# Nanobody design against an SCP2 domain-containing protein

Target, SCP2 domain-containing protein: MSLENVKEQMTQMLGELEALNATVKFDCKEDGIIFLDATQEPAQLSEEDDFADCTIRISTKNLEKLIAGKLDPMLAYTMGKLKIKGSMGTALKLTNLLN

Starting nanobody, numbered sequentially: EVQLLESGGGLVQPGGSLRLSCAASGFISKNSALSWVRQAPGKGPEWVSGISMLNGSIYYADSVQGRFTISRDNSKNTLYLQMNSLRAEDTAVYYCARYEMDPSLEVNWGPTIASRGQGTLVTVSS

Modelled complex:
């Protein structure tokens, strides 16, 4: 399970993710950073560790499950499998776009 | 404003059963999860089980999987926890908790419990 596989899946979804109109940083801990800038057309992915409207700390395995629709974001949040810093509205909008 | 009130705790022998209830008042949004959290004496809180208001998904902690069943009666706005095959280590105060992703808020690494009751004591002892 690699971060590159997750990046490829997200790259295929950039068209849908443009609706987010915000920046999201996925902190996959020791596996690294995925930075989504959906304030641009086209939306862009990078590995920059910059400020984002919403930072989501999540394991690579759980992020892949979330993108695949195999992890309920509300329960992931309540169980601590997904932690959020910044805009909750951005996080919620993102999870709606991924499912 | 959501208020939660737990009931159904008590003293029970090992191997016994209890059913906990959580009466909720107020509106519970689809961006919520209802959960049972327990705290044993001298320990920190332990998440037990939850149900998503978004799609009805249910999860259990490994320590209770197969023994406890969470359910909800929407017509009574009540959450239940059926506890079977109780063990001494299940002794704790059980809280009903509501978690919510409120789009108007900024958060700092949550999760933060949005609402919680006062708890109901379950004692499993011979």
């Amino acid at each position: 399970m690699s971060l590159e596989n997750v990046k490829e899946q997200m790259t295929q979804m950039l068209g849908e993710l443009e609706a987010l109109n915000a920046t999201v940083k996925f902190d996959c801990k020791e596996d690294g950073i995925i930075f989504l800038d959906a304030t641009q057309e086209p939306a862009q992915l990078s590995e920059e560790d910059d400020f984002a409207d919403c930072t989501i700390r999540i394991s690579t395995k759980n992020l892949e499950k979330l993108i695949a629709g195999k992890l309920d974001p509300m329960l992931a949040y309540t169980m601590g499998k997904l932690k959020i810093k910044g805009s909750m509205g951005t996080a919620l909008k993102l999870t709606n776009l991924l499912n | 404003e959501v208020q939660l009130l737990e009931s159904g705790g008590g003293l029970v022998q090992p191997g016994g059963s209890l059913r906990l209830s959580c009466a909720a008042s107020g509106f519970i949004s689809k961006n919520s999860a209802l959960s049972w959290v327990r705290q044993a004496p001298g320990k920190g809180p332990e998440w037990v089980s939850g149900i998503s208001m978004l799609n009805g998904s249910i999860y259990y902690a490994d320590s209770v999987q197969g023994r406890f069943t969470i359910s909800r009666d929407n017509s009574k706005n009540t959450l239940y926890l059926q506890m079977n095959s109780l063990r001494a280590e299940d002794t704790a105060v059980y809280y009903c908790a509501r978690y919510e992703m409120d789009p108007s808020l900024e958060v700092n690494w949550g999760p933060t419990i949005a609402s919680r009751g006062q708890g109901t004591l379950v004692t499993v002892s011979s």

Every structure and binding outcome here is a computed prediction, with no measurement behind it.

## CDR2 and the middle of CDR3

Problem: What does Y59F/L105Y, in CDR2 and CDR3, do to the starting design?

Solution: The calculation disfavors it. F59 keeps target M79 but loses L75. Y105 retains the backbone hydrogen bond to target M88, while binder P103 loses its own to target G89. Either substitution could be responsible.

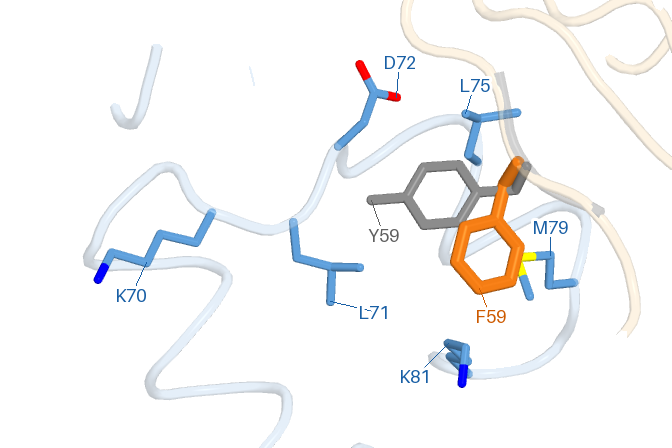
Y59F near target L75 and M79, with the old side chain gray, the new one orange and target residues blue. These views use one predicted model apiece and draw its polar contacts as dashes; the text follows the consensus of the predictions, so the two can differ.

Problem: How does E106Q in CDR3 fare?

Solution: It is more likely to bind, by the model, and becomes the current lead. E106 touches target G86. The neutral amide also reaches target S87 and hydrogen-bonds to its backbone, which may explain the gain.

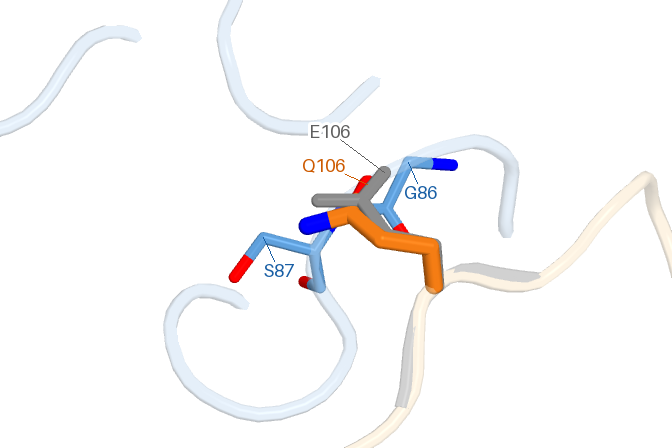
E106Q beside target G86 and S87.

Problem: What follows from adding Y99H/V107I/N108T in CDR3?

Solution: This design is disfavored. The substituted residues keep their target partners: T78 for H99; I84, G86 and M88 for I107; and, faintly, I84 and K85 for T108. The cost may be indirect, since binder Y59 loses target M79 and binder P111 trades target T78 for G80.

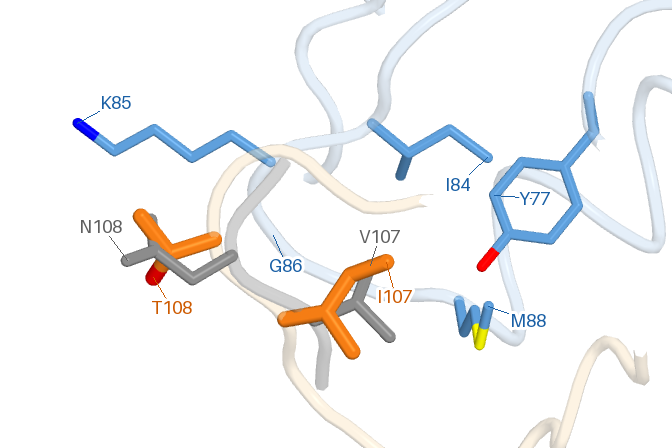
V107I/N108T near target I84, K85, G86 and M88.

## CDR3 against the target's helices and strands

Problem: What is the effect of M101R/P111Y in CDR3?

Solution: Binding becomes far less likely, by the model, which cannot place the nanobody reliably. In the current lead, M101 nestles among target M74, Y77, M88 and L92, and P111 rests against target Y77 and T78. A charge in that greasy pocket, a bulky ring replacing proline, or both may be at fault.

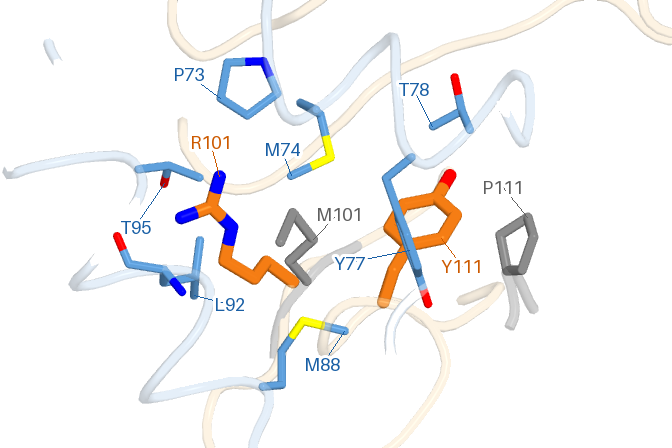
M101R/P111Y laid onto the earlier design's pose, near target M74, Y77, T78 and M88.

Problem: How does W109H in CDR3 compare with the current lead?

Solution: It is disfavored by the calculation. Tryptophan spreads across target strand residues T55, R57, K83, I84 and K85. Histidine keeps only the backbone hydrogen bond to I84, its ring apparently too small to cover this surface.

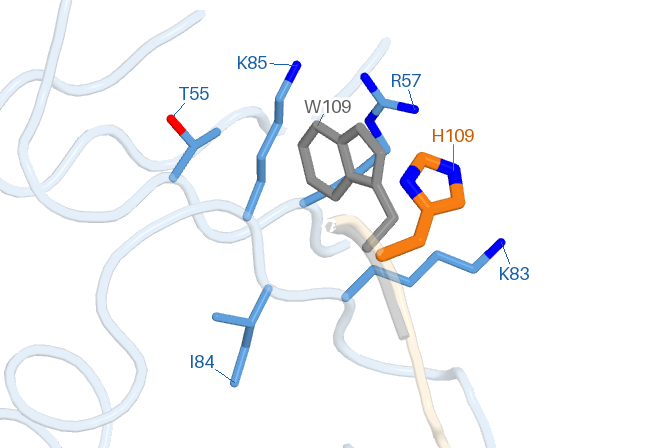
W109H over target T55, R57, K83, I84 and K85.

Problem: What happens with M101F in CDR3?

Solution: The calculation favors it, making it the current lead. Phenylalanine keeps target M74, Y77, M88 and L92 and adds T78. A better-filled hydrophobic pocket seems to outweigh losing binder S52's hydrogen bond to target D72 and binder Q106's packing against target S87.

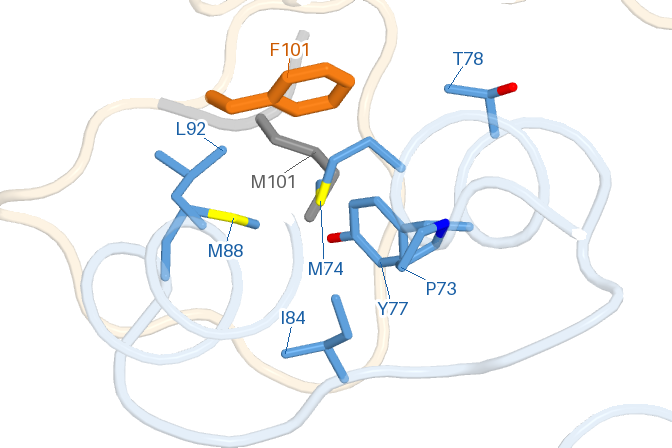
M101F among target M74, Y77, T78, M88 and L92.

Problem: Where does N108S in CDR3 leave the design?

Solution: The prediction hardly moves, and the current lead stays. Both side chains only graze target I84 and K85, so there seems little to gain or lose.

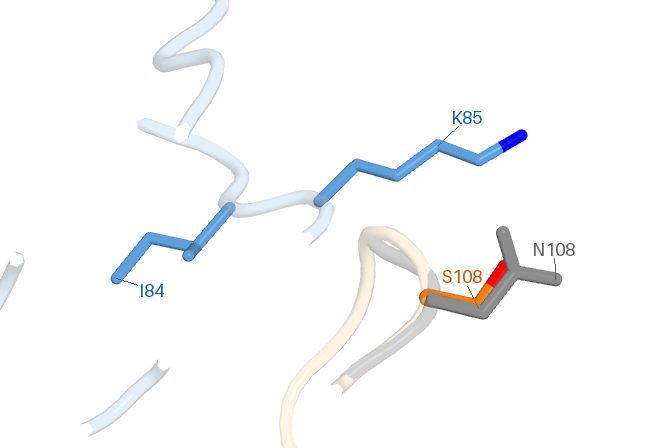
N108S beside target I84 and K85.

## Around the target's M74–M79 helical stretch

Problem: What does Y59M/L105A, in CDR2 and CDR3, bring?

Solution: This design is more likely to bind, by the model, and takes over as the current lead. M59 keeps tyrosine's contacts with target L71 and M79 and adds L75, perhaps because a flexible chain fits this nonpolar patch. A105 preserves the backbone bond to target M88, and binder N108 gains a hydrogen bond to target K85. Neither substitution can be credited alone.

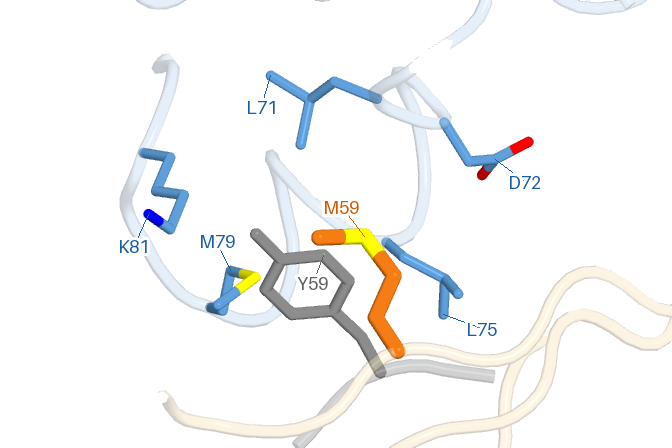
Y59M against target L71, L75 and M79.

Problem: How does the model judge Y99F in CDR3?

Solution: It finds binding about equally likely, so the current lead stands. Either ring lies against target T78, suggesting the hydroxyl is dispensable. Binder L54 loses contact with target T95 at no evident cost.

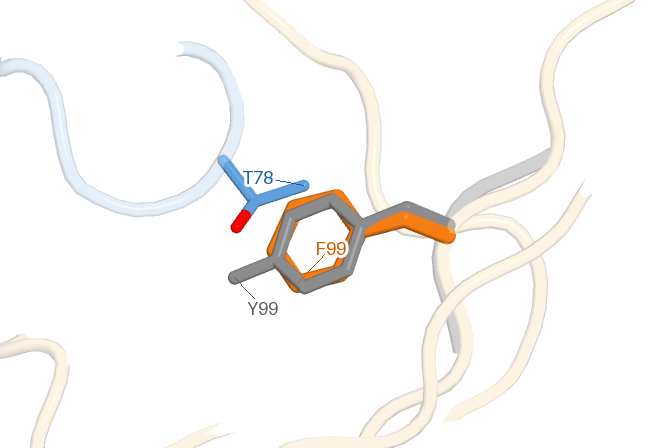
Y99F beside target T78.

Problem: What comes of P111G in CDR3?

Solution: The calculation disfavors it. Proline's packing against target Y77 and T78 gives way to a backbone hydrogen bond to Y77, and binder Y99 bonds to T78's backbone. However, binder M59, F101 and N108 lose their links to target M79, T78 and K85, respectively. Glycine may loosen a loop that proline braces.

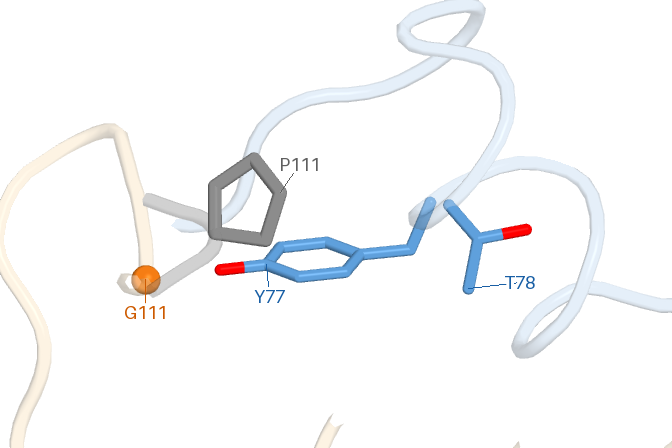
P111G next to target Y77 and T78.

## The CDR3 segment beside target K83–G86

Problem: How does A33S/V107P/W109Y, in CDR1 and CDR3, perform?

Solution: It is strongly disfavored. S33, like alanine, only brushes target L75 and T78, and P107 is modelled with valine's contacts. Y109 loses target T55 but hydrogen-bonds to R57. Binder N108 loses its bond to target K85, while binder M59 gains target K81. These shifts do not clearly explain so large a drop, though proline's missing amide hydrogen could compromise backbone pairing.

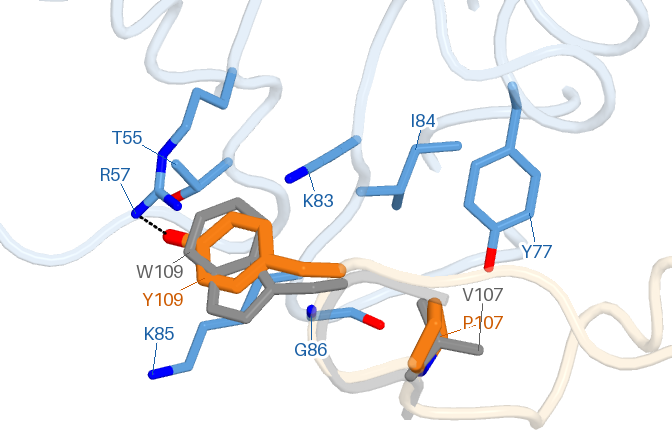
V107P/W109Y near target T55, R57, I84 and G86.

Problem: What is the result of Y99F/D102R/G110D in CDR3?

Solution: Favored by the calculation, it becomes the current lead. G110 scarcely meets the target, whereas D110 forms a salt bridge with target K83 and a backbone hydrogen bond to Y77. F99 still touches target T78, and position 102 remains peripheral. Binder L54 and P111 lose target T95 and T78, respectively. D110 is a plausible contributor, but is not tested alone.

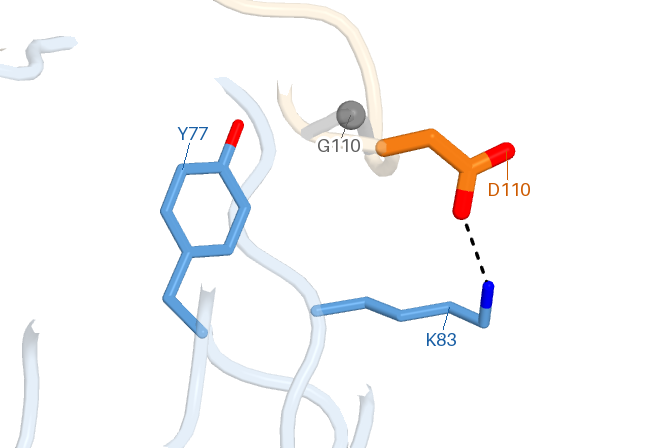
G110D beside target Y77 and K83.

Problem: What does P111L in CDR3 do?

Solution: The design is less likely to bind, by the model. Leucine touches target T78 as well as Y77, but binder N108's hydrogen bond to target K85 and binder D110's salt bridge to target K83 disappear. As with glycine, losing proline may disturb the neighboring loop residues.

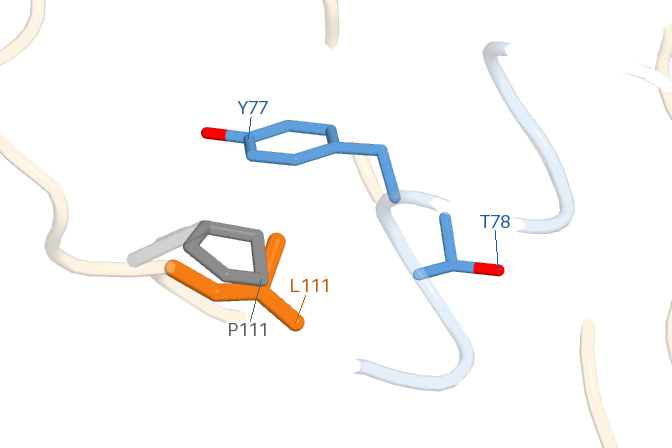
P111L against target Y77 and T78.

## CDR2 near target D72, with CDR3

Problem: How does S52D/F101Y/V107I, in CDR2 and CDR3, turn out?

Solution: The calculation strongly disfavors it and yields no trustworthy binding arrangement. In the current lead, S52 touches target L75, F101 fills the hydrophobic pocket, and V107 meets target I84 and M88. An acid near target D72 or a buried hydroxyl could be costly, but the cause is unresolved.

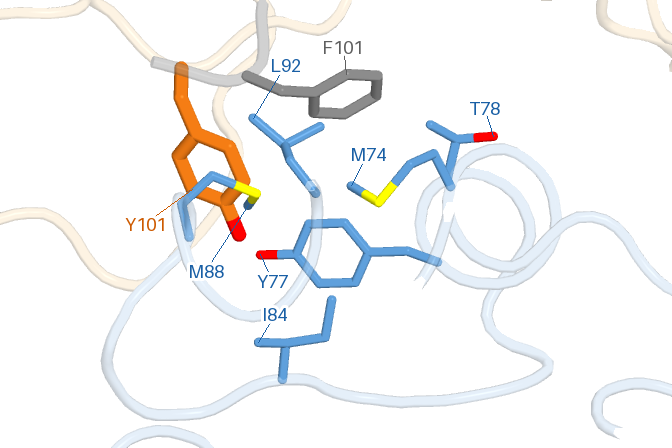
F101Y laid onto the earlier design's pose, among target M74, Y77, M88 and L92.

Problem: What about N55D/F101M, in CDR2 and CDR3?

Solution: By the model, binding is less likely. N55's hydrogen bond to target D72 gives way to a close pair of negative charges, which probably repel. M101 also lacks phenylalanine's contact with target T78. New contacts from binder A33 to target M74 and binder P111 to target T78 evidently do not compensate.

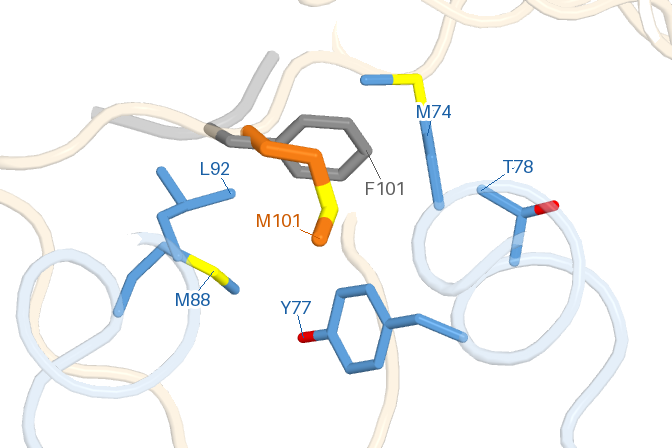
F101M among target M74, Y77, T78, M88 and L92.

Problem: How does L54R/D110L, in CDR2 and CDR3, compare?

Solution: The calculation has no clear preference, and the current lead remains. L54 only skims target L92 and N96, whereas R54 forms a salt bridge with target D72. L110 keeps the backbone bond to target Y77 but replaces the K83 salt bridge with packing. The effects may cancel, or both may be small.

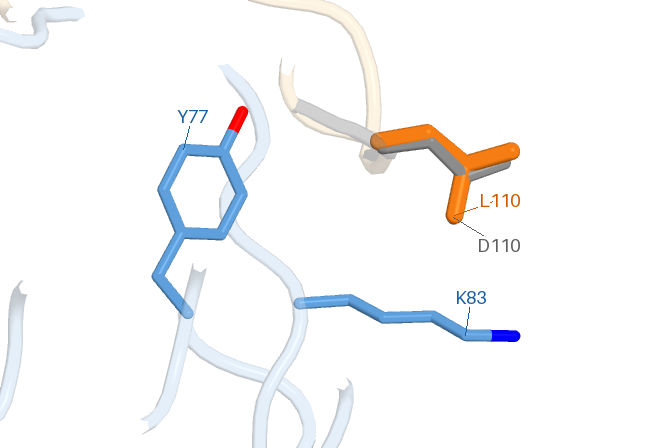
D110L beside target Y77 and K83.

Problem: What effect does S57F in CDR2 have?

Solution: Predicted binding is essentially unchanged, and the substitution is not kept. Serine touches target D72, and phenylalanine also reaches L71 and L75. The contacts do not explain why this brings no gain.

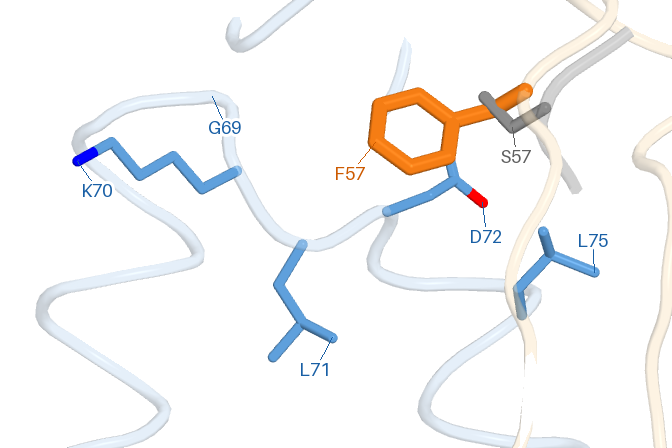
S57F near target L71, D72 and L75.

## The whole interface

The best design carries Y59M/Y99F/M101F/D102R/L105A/E106Q/G110D. By the model, it is far more likely to bind than the starting nanobody, and its interface is confidently predicted.

Final nanobody: EVQLLESGGGLVQPGGSLRLSCAASGFISKNSALSWVRQAPGKGPEWVSGISMLNGSIMYADSVQGRFTISRDNSKNTLYLQMNSLRAEDTAVYYCARFEFRPSAQVNWDPTIASRGQGTLVTVSS

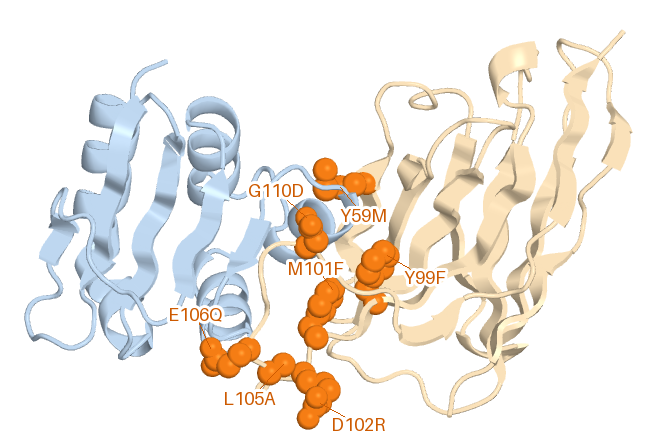
The final complex, with the target pale blue, the binder pale orange and side chains that differ from the start as orange spheres.

The predictions favor an interface carried by CDR3: phenylalanine at 101 in the target's hydrophobic pocket, tryptophan at 109 across its strands, glutamine at 106 and proline at 111. Binder positions 103, 105, 107 and 109 pair through their backbones with target G89, M88, G86 and I84. Flexible, nonpolar M59, neutral N55 facing target D72, and D110 facing target K83 also appear suitable, though their evidence comes from combined substitutions. Binder positions 57, 99 and 108 tolerate some change.

The calculation disfavors a small ring at 109 and glycine or leucine at 111. Combined designs also warn, less directly, against charged or hydroxyl-bearing side chains at 101, proline at 107, and acids at 52 or 55 near target D72.